Designing a nanobody against a UPF0033 domain

A phenylalanine in the middle of a target strand is the landmark of this site, which also takes in neighboring strands and part of a helix. The target is a UPF0033 domain-containing protein from Alphaproteobacteria. All structures here are models, so every effect on binding is a prediction rather than a measurement.

Target sequence: MKKSDFTGLKCPLPVLKAKRVIKKMKQGESHQFLSDDPGSPIDFSHLCEVENLELNFVKTNGIFLFNIRKR

Starting nanobody: DVQLVESGGGLVQPGGSLRLSCAASGRTFSTSVMGWFRQAPGKAREFVVAINRYGMTLDAVSLEGRFTISRDNAKNTVYLQINSLRPEDTAVYYCASYLQKSRIVGLDEDLADYWGQGTLVTVSS

Here is the predicted structure of the unmutated complex.
């Protein structure tokens, strides 16, 4: 599974950059995105609802780890 | 009133493998999210892997798939299989449980309901 580190970026940049990566993903593919922006849980949750993507995430040590799978 | 007891830590050589166990007591093991975290000397505790009640998992990609979680609800036990061990994997490994949470989505380390005492893994030649 590939990883993209967007820590240090502020809303809306993490979700916008994630959208570009997700656009290139194949069906069934997973990707992990890192962000430390407090708005990211809301932004990523909304993106995944609209795009019908699987989302799981953990907050650890101030960093969000978003695992997204294209259905 | 949940108790978590980790076991299986020890000294291993680089490239080796180790399986950790976390035995849970209490009535809600089968419905909780279980996770493994680790804290290396001088570092903040970090997420390793978690498993929900249905067996679905989330892992830190930085660990390159070397860490596999599984659960045995009949034994109230969660396992962590660690392969291709490296010196940087040296840490105290903690088991955590989240009662009332059936999915990993939005799991927050600071909101774990119970933690084990930890088990030390040392990777050294």
């Amino acid at each position: 599974m590939k990883k993209s580190d967007f820590t240090g970026l502020k809303c809306p940049l993490p979700v916008l950059k994630a959208k570009r990566v997700i656009k290139k993903m194949k069906q069934g593919e997973s990707h992990q995105f890192l962000s430390d922006d407090p708005g990211s849980p809301i932004d990523f949750s909304h993106l995944c609802e609209v795009e019908n993507l699987e989302l799981n995430f953990v907050k650890t040590n101030g960093i969000f780890l978003f695992n997204i799978r294209k259905r | 009133d949940v108790q978590l007891v980790e076991s299986g830590g020890g000294l291993v050589q680089p490239g080796g493998s180790l399986r950790l166990s976390c035995a849970a007591s209490g009535r809600t093991f089968s419905t909780s999210v279980m996770g493994w975290f680790r804290q290396a000397p001088g570092k903040a505790r970090e997420f390793v892997v978690a498993i929900n009640r249905y067996g679905m998992t989330l892992d830190a990609v930085s660990l390159e798939g070397r860490f596999t979680i599984s659960r045995d609800n009949a034994k109230n036990t969660v396992y962590l299989q660690i392969n291709s061990l490296r010196p940087e994997d040296t840490a105290v490994y903690y088991c955590a449980s989240y009662l009332q949470k059936s999915r990993i989505v939005g799991l927050d380390e600071d909101l774990a309901d119970y933690w084990g005492q930890g088990t030390l893994v040392t990777v050294s030649s």

Numbering runs sequentially along each chain, not by an antibody scheme. At the start, the binder's CDR3 loop makes backbone hydrogen bonds with target Phe57 and Lys59, while CDR2 and the framework pack nearby. Replacements are always in the binder, and each variant is built on, and compared with, the best design so far.

In CDR3, Lys101 has no steady contact, Ile104 grazes target Asn56 and Phe57, and Val105 packs against both. What verdict describes the predicted effect of K101S/I104F/V105G on binding? Decline, and a large one. No reliable pose emerges. Glycine may loosen the loop, but the three replacements cannot be judged separately.

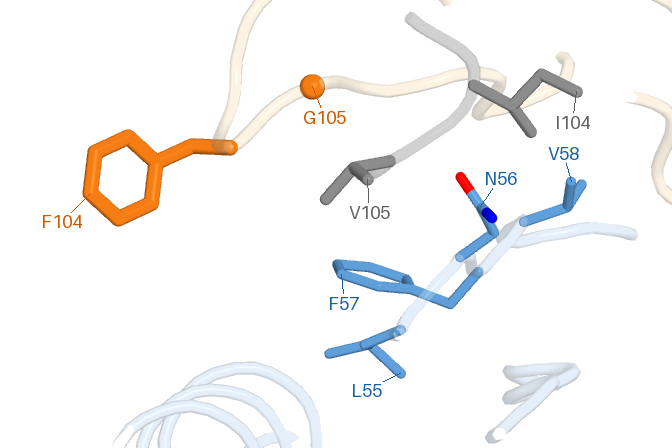
I104F/V105G laid onto the earlier pose near target Asn56 and Phe57, with old side chains gray, new ones orange and target residues blue. Throughout, dashed lines are the polar contacts of just the one model drawn; the discussion ignores those that don't recur across predictions.

What happens to binding with V105S alone, at the valine resting on target Asn56 and Phe57? It probably deteriorates. Serine keeps Asn56 and hydrogen-bonds to the Phe57 backbone but stops packing on that residue, and binder Leu107 loses its backbone bond there. Valine's preference for extended backbones may help hold this stretch.

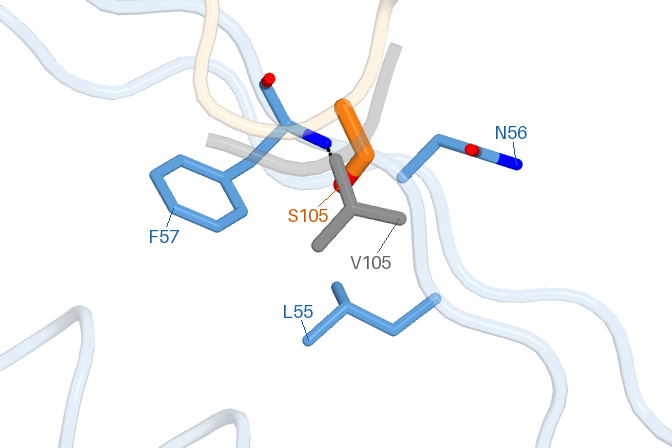
V105S beside target Leu55, Asn56 and Phe57.

Leu99 in CDR3 has no steady target contact. Does binding get worse or better with L99R? Much better, most likely, and this becomes the best design so far. Arginine makes no steady contact either, but binder Thr57, Val61 and Arg103 gain contacts with target Asn67, Leu34 and Leu53, respectively. The effect seems indirect, perhaps through loop shape.

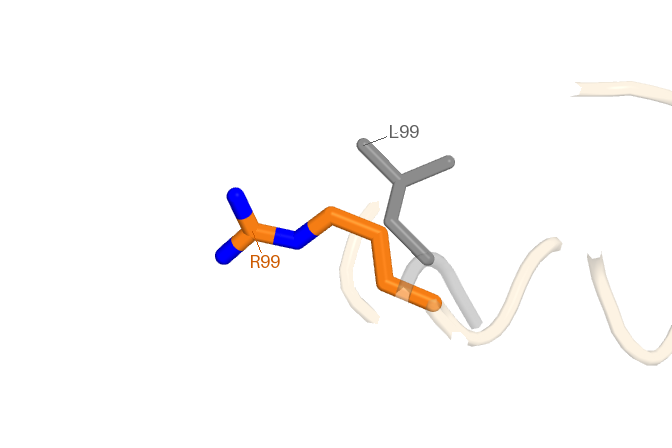
L99R, with the old binder laid onto the new pose and no target residue close enough to draw.

Asp110 is another CDR3 residue without a steady contact. What is expected of binding with D110E? Decline, a steep one. The model finds no convincing pose, and the contacts do not explain why.

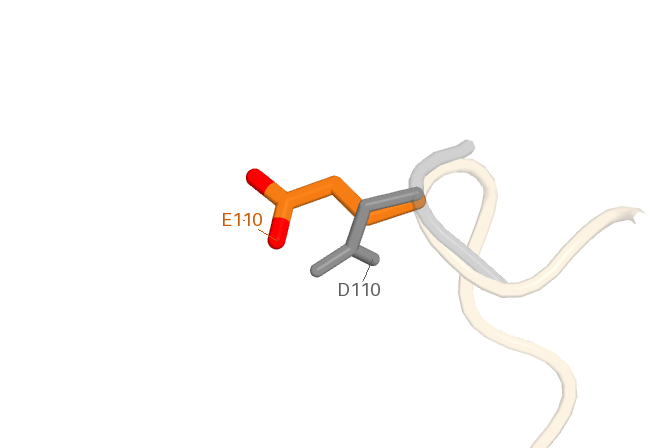
D110E laid onto the earlier pose, with no target residue close enough to draw.

Leu107 in CDR3 packs on target Val58 and bonds backbone to backbone with Phe57. What happens with L107Y? Binding probably deteriorates sharply. Tyrosine keeps those contacts and adds others with Phe57 and Lys59, but binder Tyr54 comes away from target Glu54 and Arg69. The ring may shift the binder at a cost elsewhere.

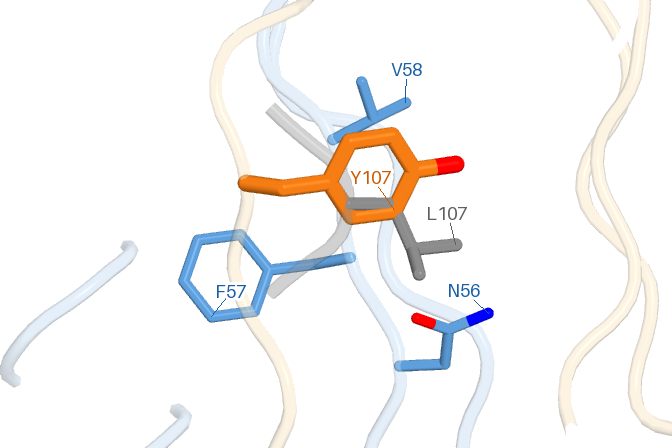
L107Y beside target Asn56, Phe57 and Val58.

Tyr54 in CDR2 hydrogen-bonds to target Glu54 and packs against it and Arg69. Is binding worse or better with Y54L? Far worse, most likely, with no dependable pose. A flat ring may suit these long, charged side chains better than a branched one does.

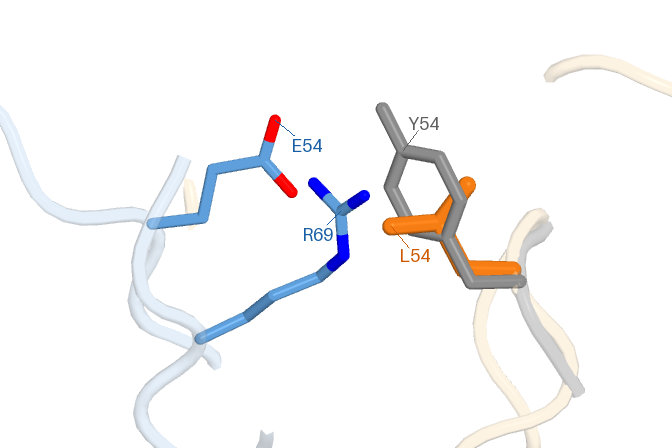
Y54L laid onto the earlier pose near target Glu54 and Arg69.

Leu58 in CDR2 lies against target Leu65 and Asn67. Which word sums up predicted binding with L58F? Decline. Phenylalanine keeps both and adds Asn56, but binder Val61 loses target Leu34. The extra bulk may nudge the neighboring framework away.

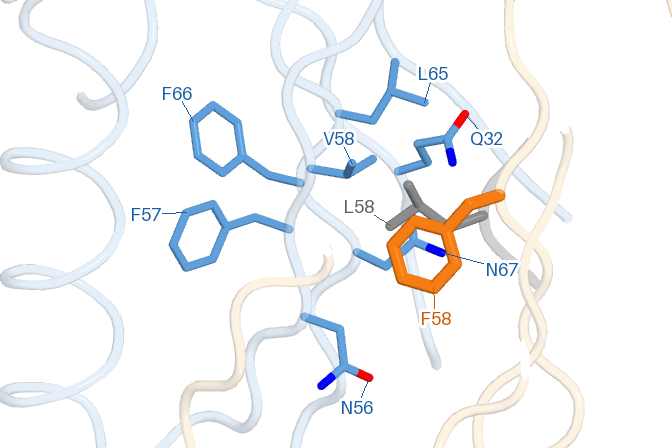
L58F among target Asn56, Leu65 and Asn67.

Binder Asn52 in CDR2 hydrogen-bonds to target Asn56, while Ile104 now nestles among target Ser45, Cys48, Glu49, Leu55 and Phe57. What happens with N52F/I104L? Binding probably deteriorates greatly, and no trustworthy pose remains. The lost hydrogen-bonding group, the reshaped side chain at 104, or both could be responsible.

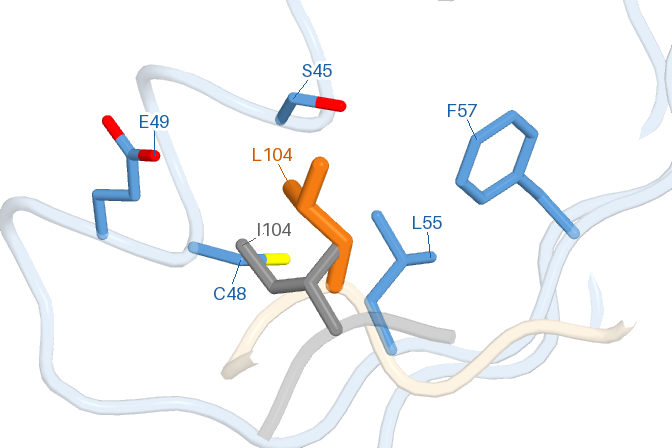
I104L laid onto the earlier pose among target Ser45, Cys48, Glu49, Leu55 and Phe57.

Val33 in CDR1 brushes target Asn56, Tyr54 holds target Glu54 and Arg69, and Gly106 in CDR3 skims target Phe57. Is binding worse or better with V33I/Y54F/G106L? Most likely neither, and the variant is set aside. The new side chains pack on Asn56, Arg69 and Phe57, respectively, and binder Arg53 gains a salt bridge to Glu54. Lost hydrogen bonds, including those from binder positions 52 and 54, may offset these gains.

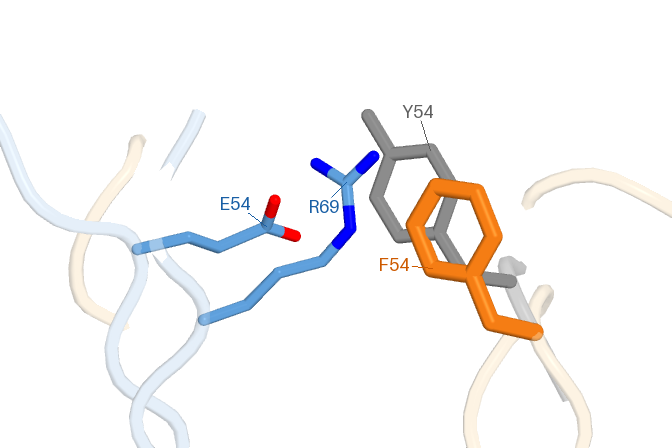
Y54F beside target Glu54 and Arg69.

Lys101 and Asp110 have no steady contacts, and Gly106 still only skims target Phe57. What is the forecast for K101R/G106P/D110E? Improvement, and all three are carried forward. Only Pro106 makes a steady contact, packing on Phe57, and it may also stiffen the loop. No replacement can claim the credit alone, but D110E, predicted to be costly by itself, is tolerated in this company.

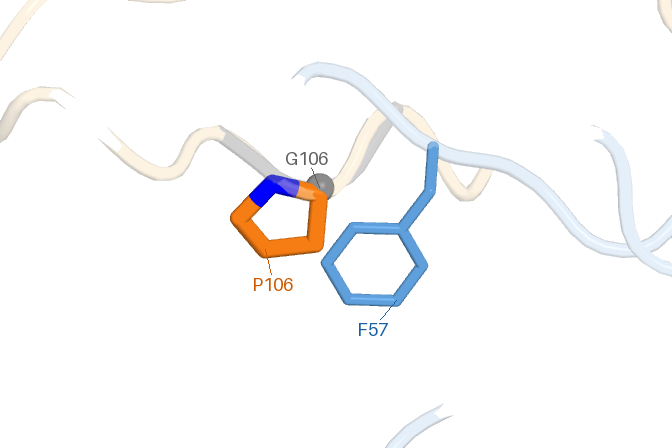
G106P beside target Phe57.

In this updated loop, Leu107 packs on target Asn56 and Val58 and keeps its backbone bond to Phe57. What does L107Y do here? Binding probably deteriorates severely, this time without a credible pose. The ring may again be too bulky.

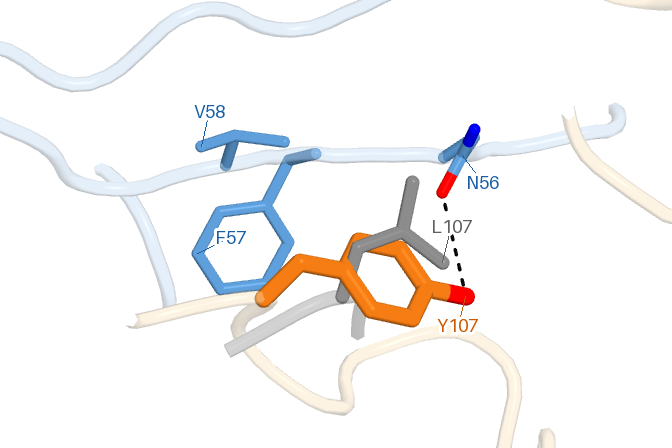
L107Y near target Asn56, Phe57 and Val58.

Is binding worse or better with L107F, which gives that same position a ring without the hydroxyl? Much worse, most likely. Phenylalanine keeps leucine's contacts, but binder Tyr54 again loses its packing on target Glu54 and Arg69. This points to the ring rather than the hydroxyl as the difficulty.

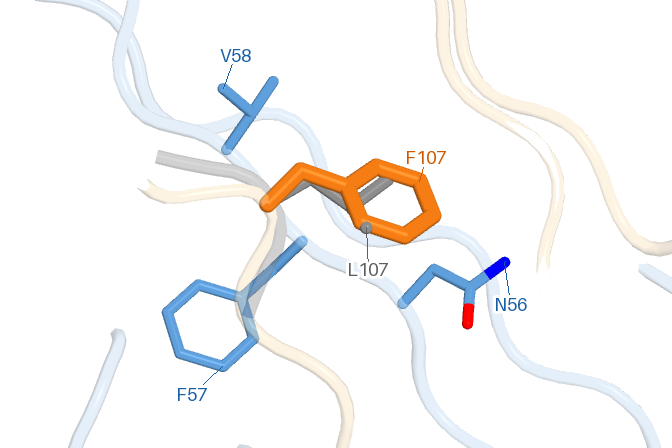
L107F near target Asn56, Phe57 and Val58.

In CDR2, Tyr54 sits on target Glu54 and Arg69, and Met56 packs against target Ser30, Asn67 and Arg69. What verdict fits predicted binding with Y54W/M56D? Improvement, making this the best design so far. Tryptophan keeps the packing without the hydrogen bond, while aspartate hydrogen-bonds to Ser30 and Asn67 and forms a salt bridge with Arg69. A carboxylate plausibly suits this polar patch, though the ring may contribute too.

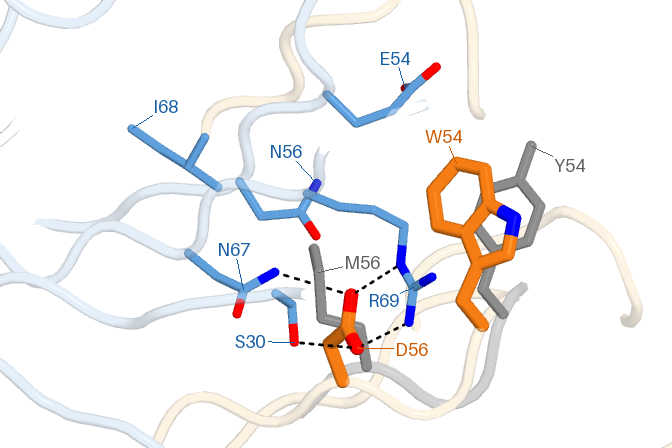
Y54W/M56D with target Ser30, Glu54, Asn67 and Arg69.

Asp56 now holds that polar patch, Ile104 sits between the target's helix and strand, and Val105 makes backbone bonds with target Leu55 and Phe57. What happens with D56L/I104K/V105Q? Binding probably deteriorates markedly. Leucine packs on Asn67 and Arg69 without polar bonds, lysine keeps only Ser45, and glutamine loses the backbone pairing. Any of these losses could matter.

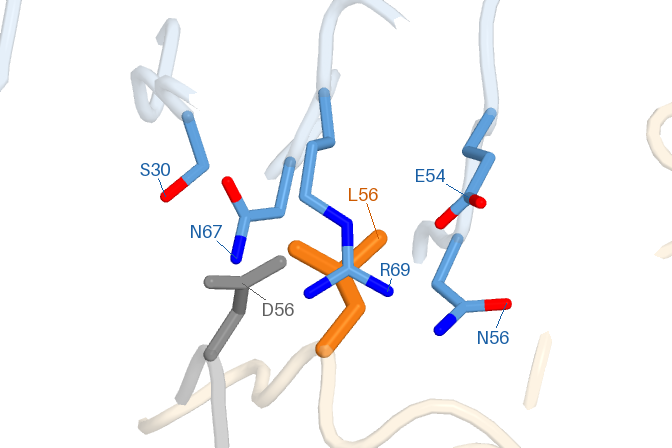
D56L near target Ser30, Asn67 and Arg69.

With the revised CDR2, Leu107 packs on target Phe57 and Val58. Is binding worse or better with L107F in this setting? Far worse, most likely. The backbone bond and Val58 contact survive, but its packing on Phe57 goes. So small a change hardly explains the size of the drop, though it fits a preference for leucine's shape.

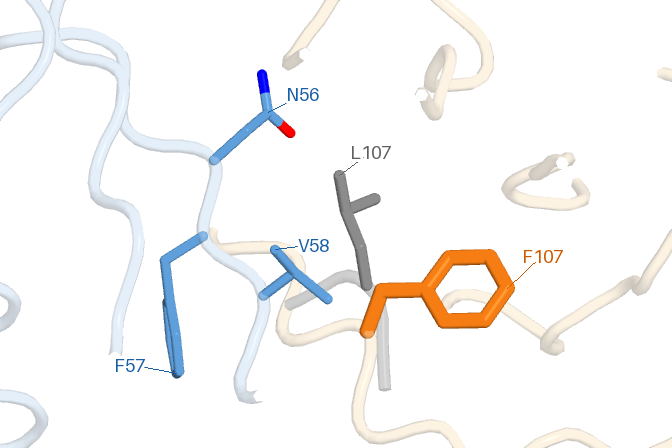
L107F beside target Asn56, Phe57 and Val58.

In CDR3, Gln100 grazes target Glu54, and Asp108 hydrogen-bonds to the backbone of target Lys59. How is binding expected to respond to Q100I/D108L? Decline. Neither new residue finds a steady contact, and binder Phe47 and Ile104 lose target Thr60 and Phe57, respectively. The aspartate may help pin this end of the loop.

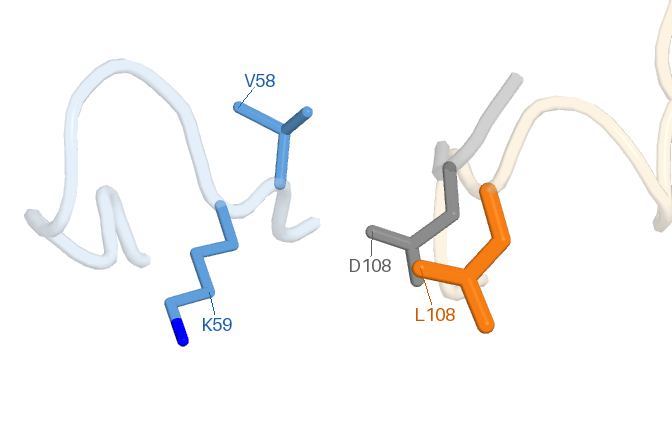
D108L near target Val58 and Lys59.

Arg103 in CDR3 hydrogen-bonds to target Asn52 and the backbones of Glu49 and Leu55. Asp56 pairs with target Arg69, and Leu107 rests on target Phe57 and Val58. What happens with D56E/R103L/L107S? Binding probably deteriorates heavily, leaving no reliable pose. Three contact points change together, so the cause is unresolved.

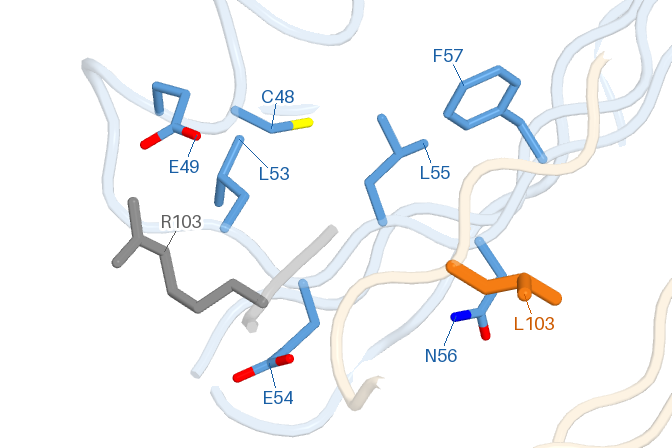
R103L laid onto the earlier pose near target Glu49, Leu53, Glu54 and Leu55.

Ile104 touches target Ser45, Cys48, Glu49, Leu55 and Phe57. Is binding worse or better with I104Y alone? Much worse, most likely. Tyrosine retains only Leu55, suggesting that it cannot settle into the recess that isoleucine fills.

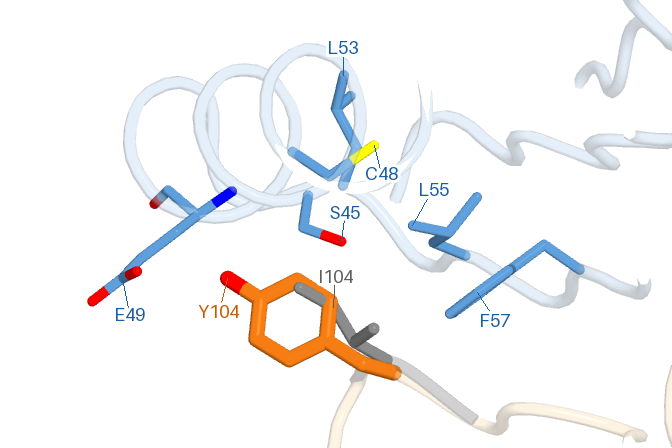
I104Y among target Ser45, Cys48, Glu49, Leu55 and Phe57.

Trp54 covers target Glu54 and Arg69, Arg103 bonds to target Glu49, Asn52 and Leu55, and Ile104 fills its recess. What word describes predicted binding with W54Y/R103Y/I104R? Decline. Tyr54 regains the hydrogen bond to Glu54. Tyr103 keeps the Leu55 backbone bond and packs on Cys48 and Glu49, but loses arginine's other hydrogen bonds, while Arg104 touches only Leu55 and Phe57. The CDR3 losses may outweigh the gains.

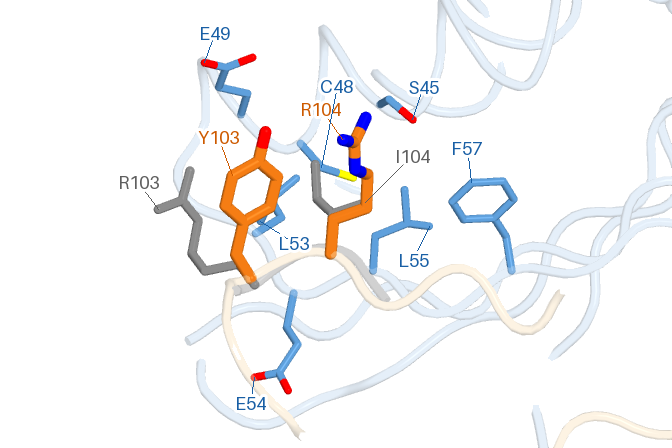
R103Y/I104R near target Cys48, Glu49, Leu55 and Phe57.

The best design overall carries Y54W/M56D/L99R/K101R/G106P/D110E. It has a confidently modeled interface and is predicted to bind far better than the starting nanobody.

Final sequence: DVQLVESGGGLVQPGGSLRLSCAASGRTFSTSVMGWFRQAPGKAREFVVAINRWGDTLDAVSLEGRFTISRDNAKNTVYLQINSLRPEDTAVYYCASYRQRSRIVPLDEELADYWGQGTLVTVSS

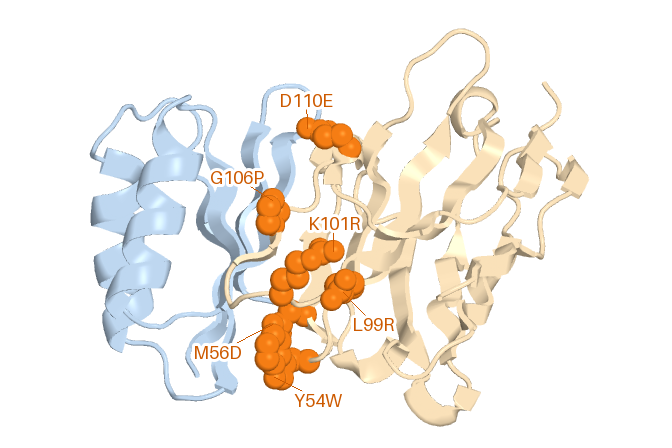
The final complex, with the target pale blue, the binder pale orange and side chains that differ from the start as orange spheres.

The predictions favor a CDR3 that pairs its backbone with target Leu55 and Phe57. Along it, they favor a hydrogen-bonding arginine at 103, a compact isoleucine at 104 between helix and strand, valine at 105, proline at 106 against Phe57, leucine at 107 on Val58, and aspartate at 108 beside Lys59. Arginine at 99 appears to help indirectly.

In CDR2, they favor asparagine at 52 facing target Asn56, an aromatic ring at 54 over target Glu54 and Arg69, aspartate at 56 among target Ser30, Asn67 and Arg69, and leucine at 58 against target Leu65. Support for binder positions 52, 56, 103, 106 and 108 comes only from combined replacements. The predictions argue against rings at 58, 104 and 107, serine at 105 and leucine at 54, and against assuming that a residue without target contacts is safe to change.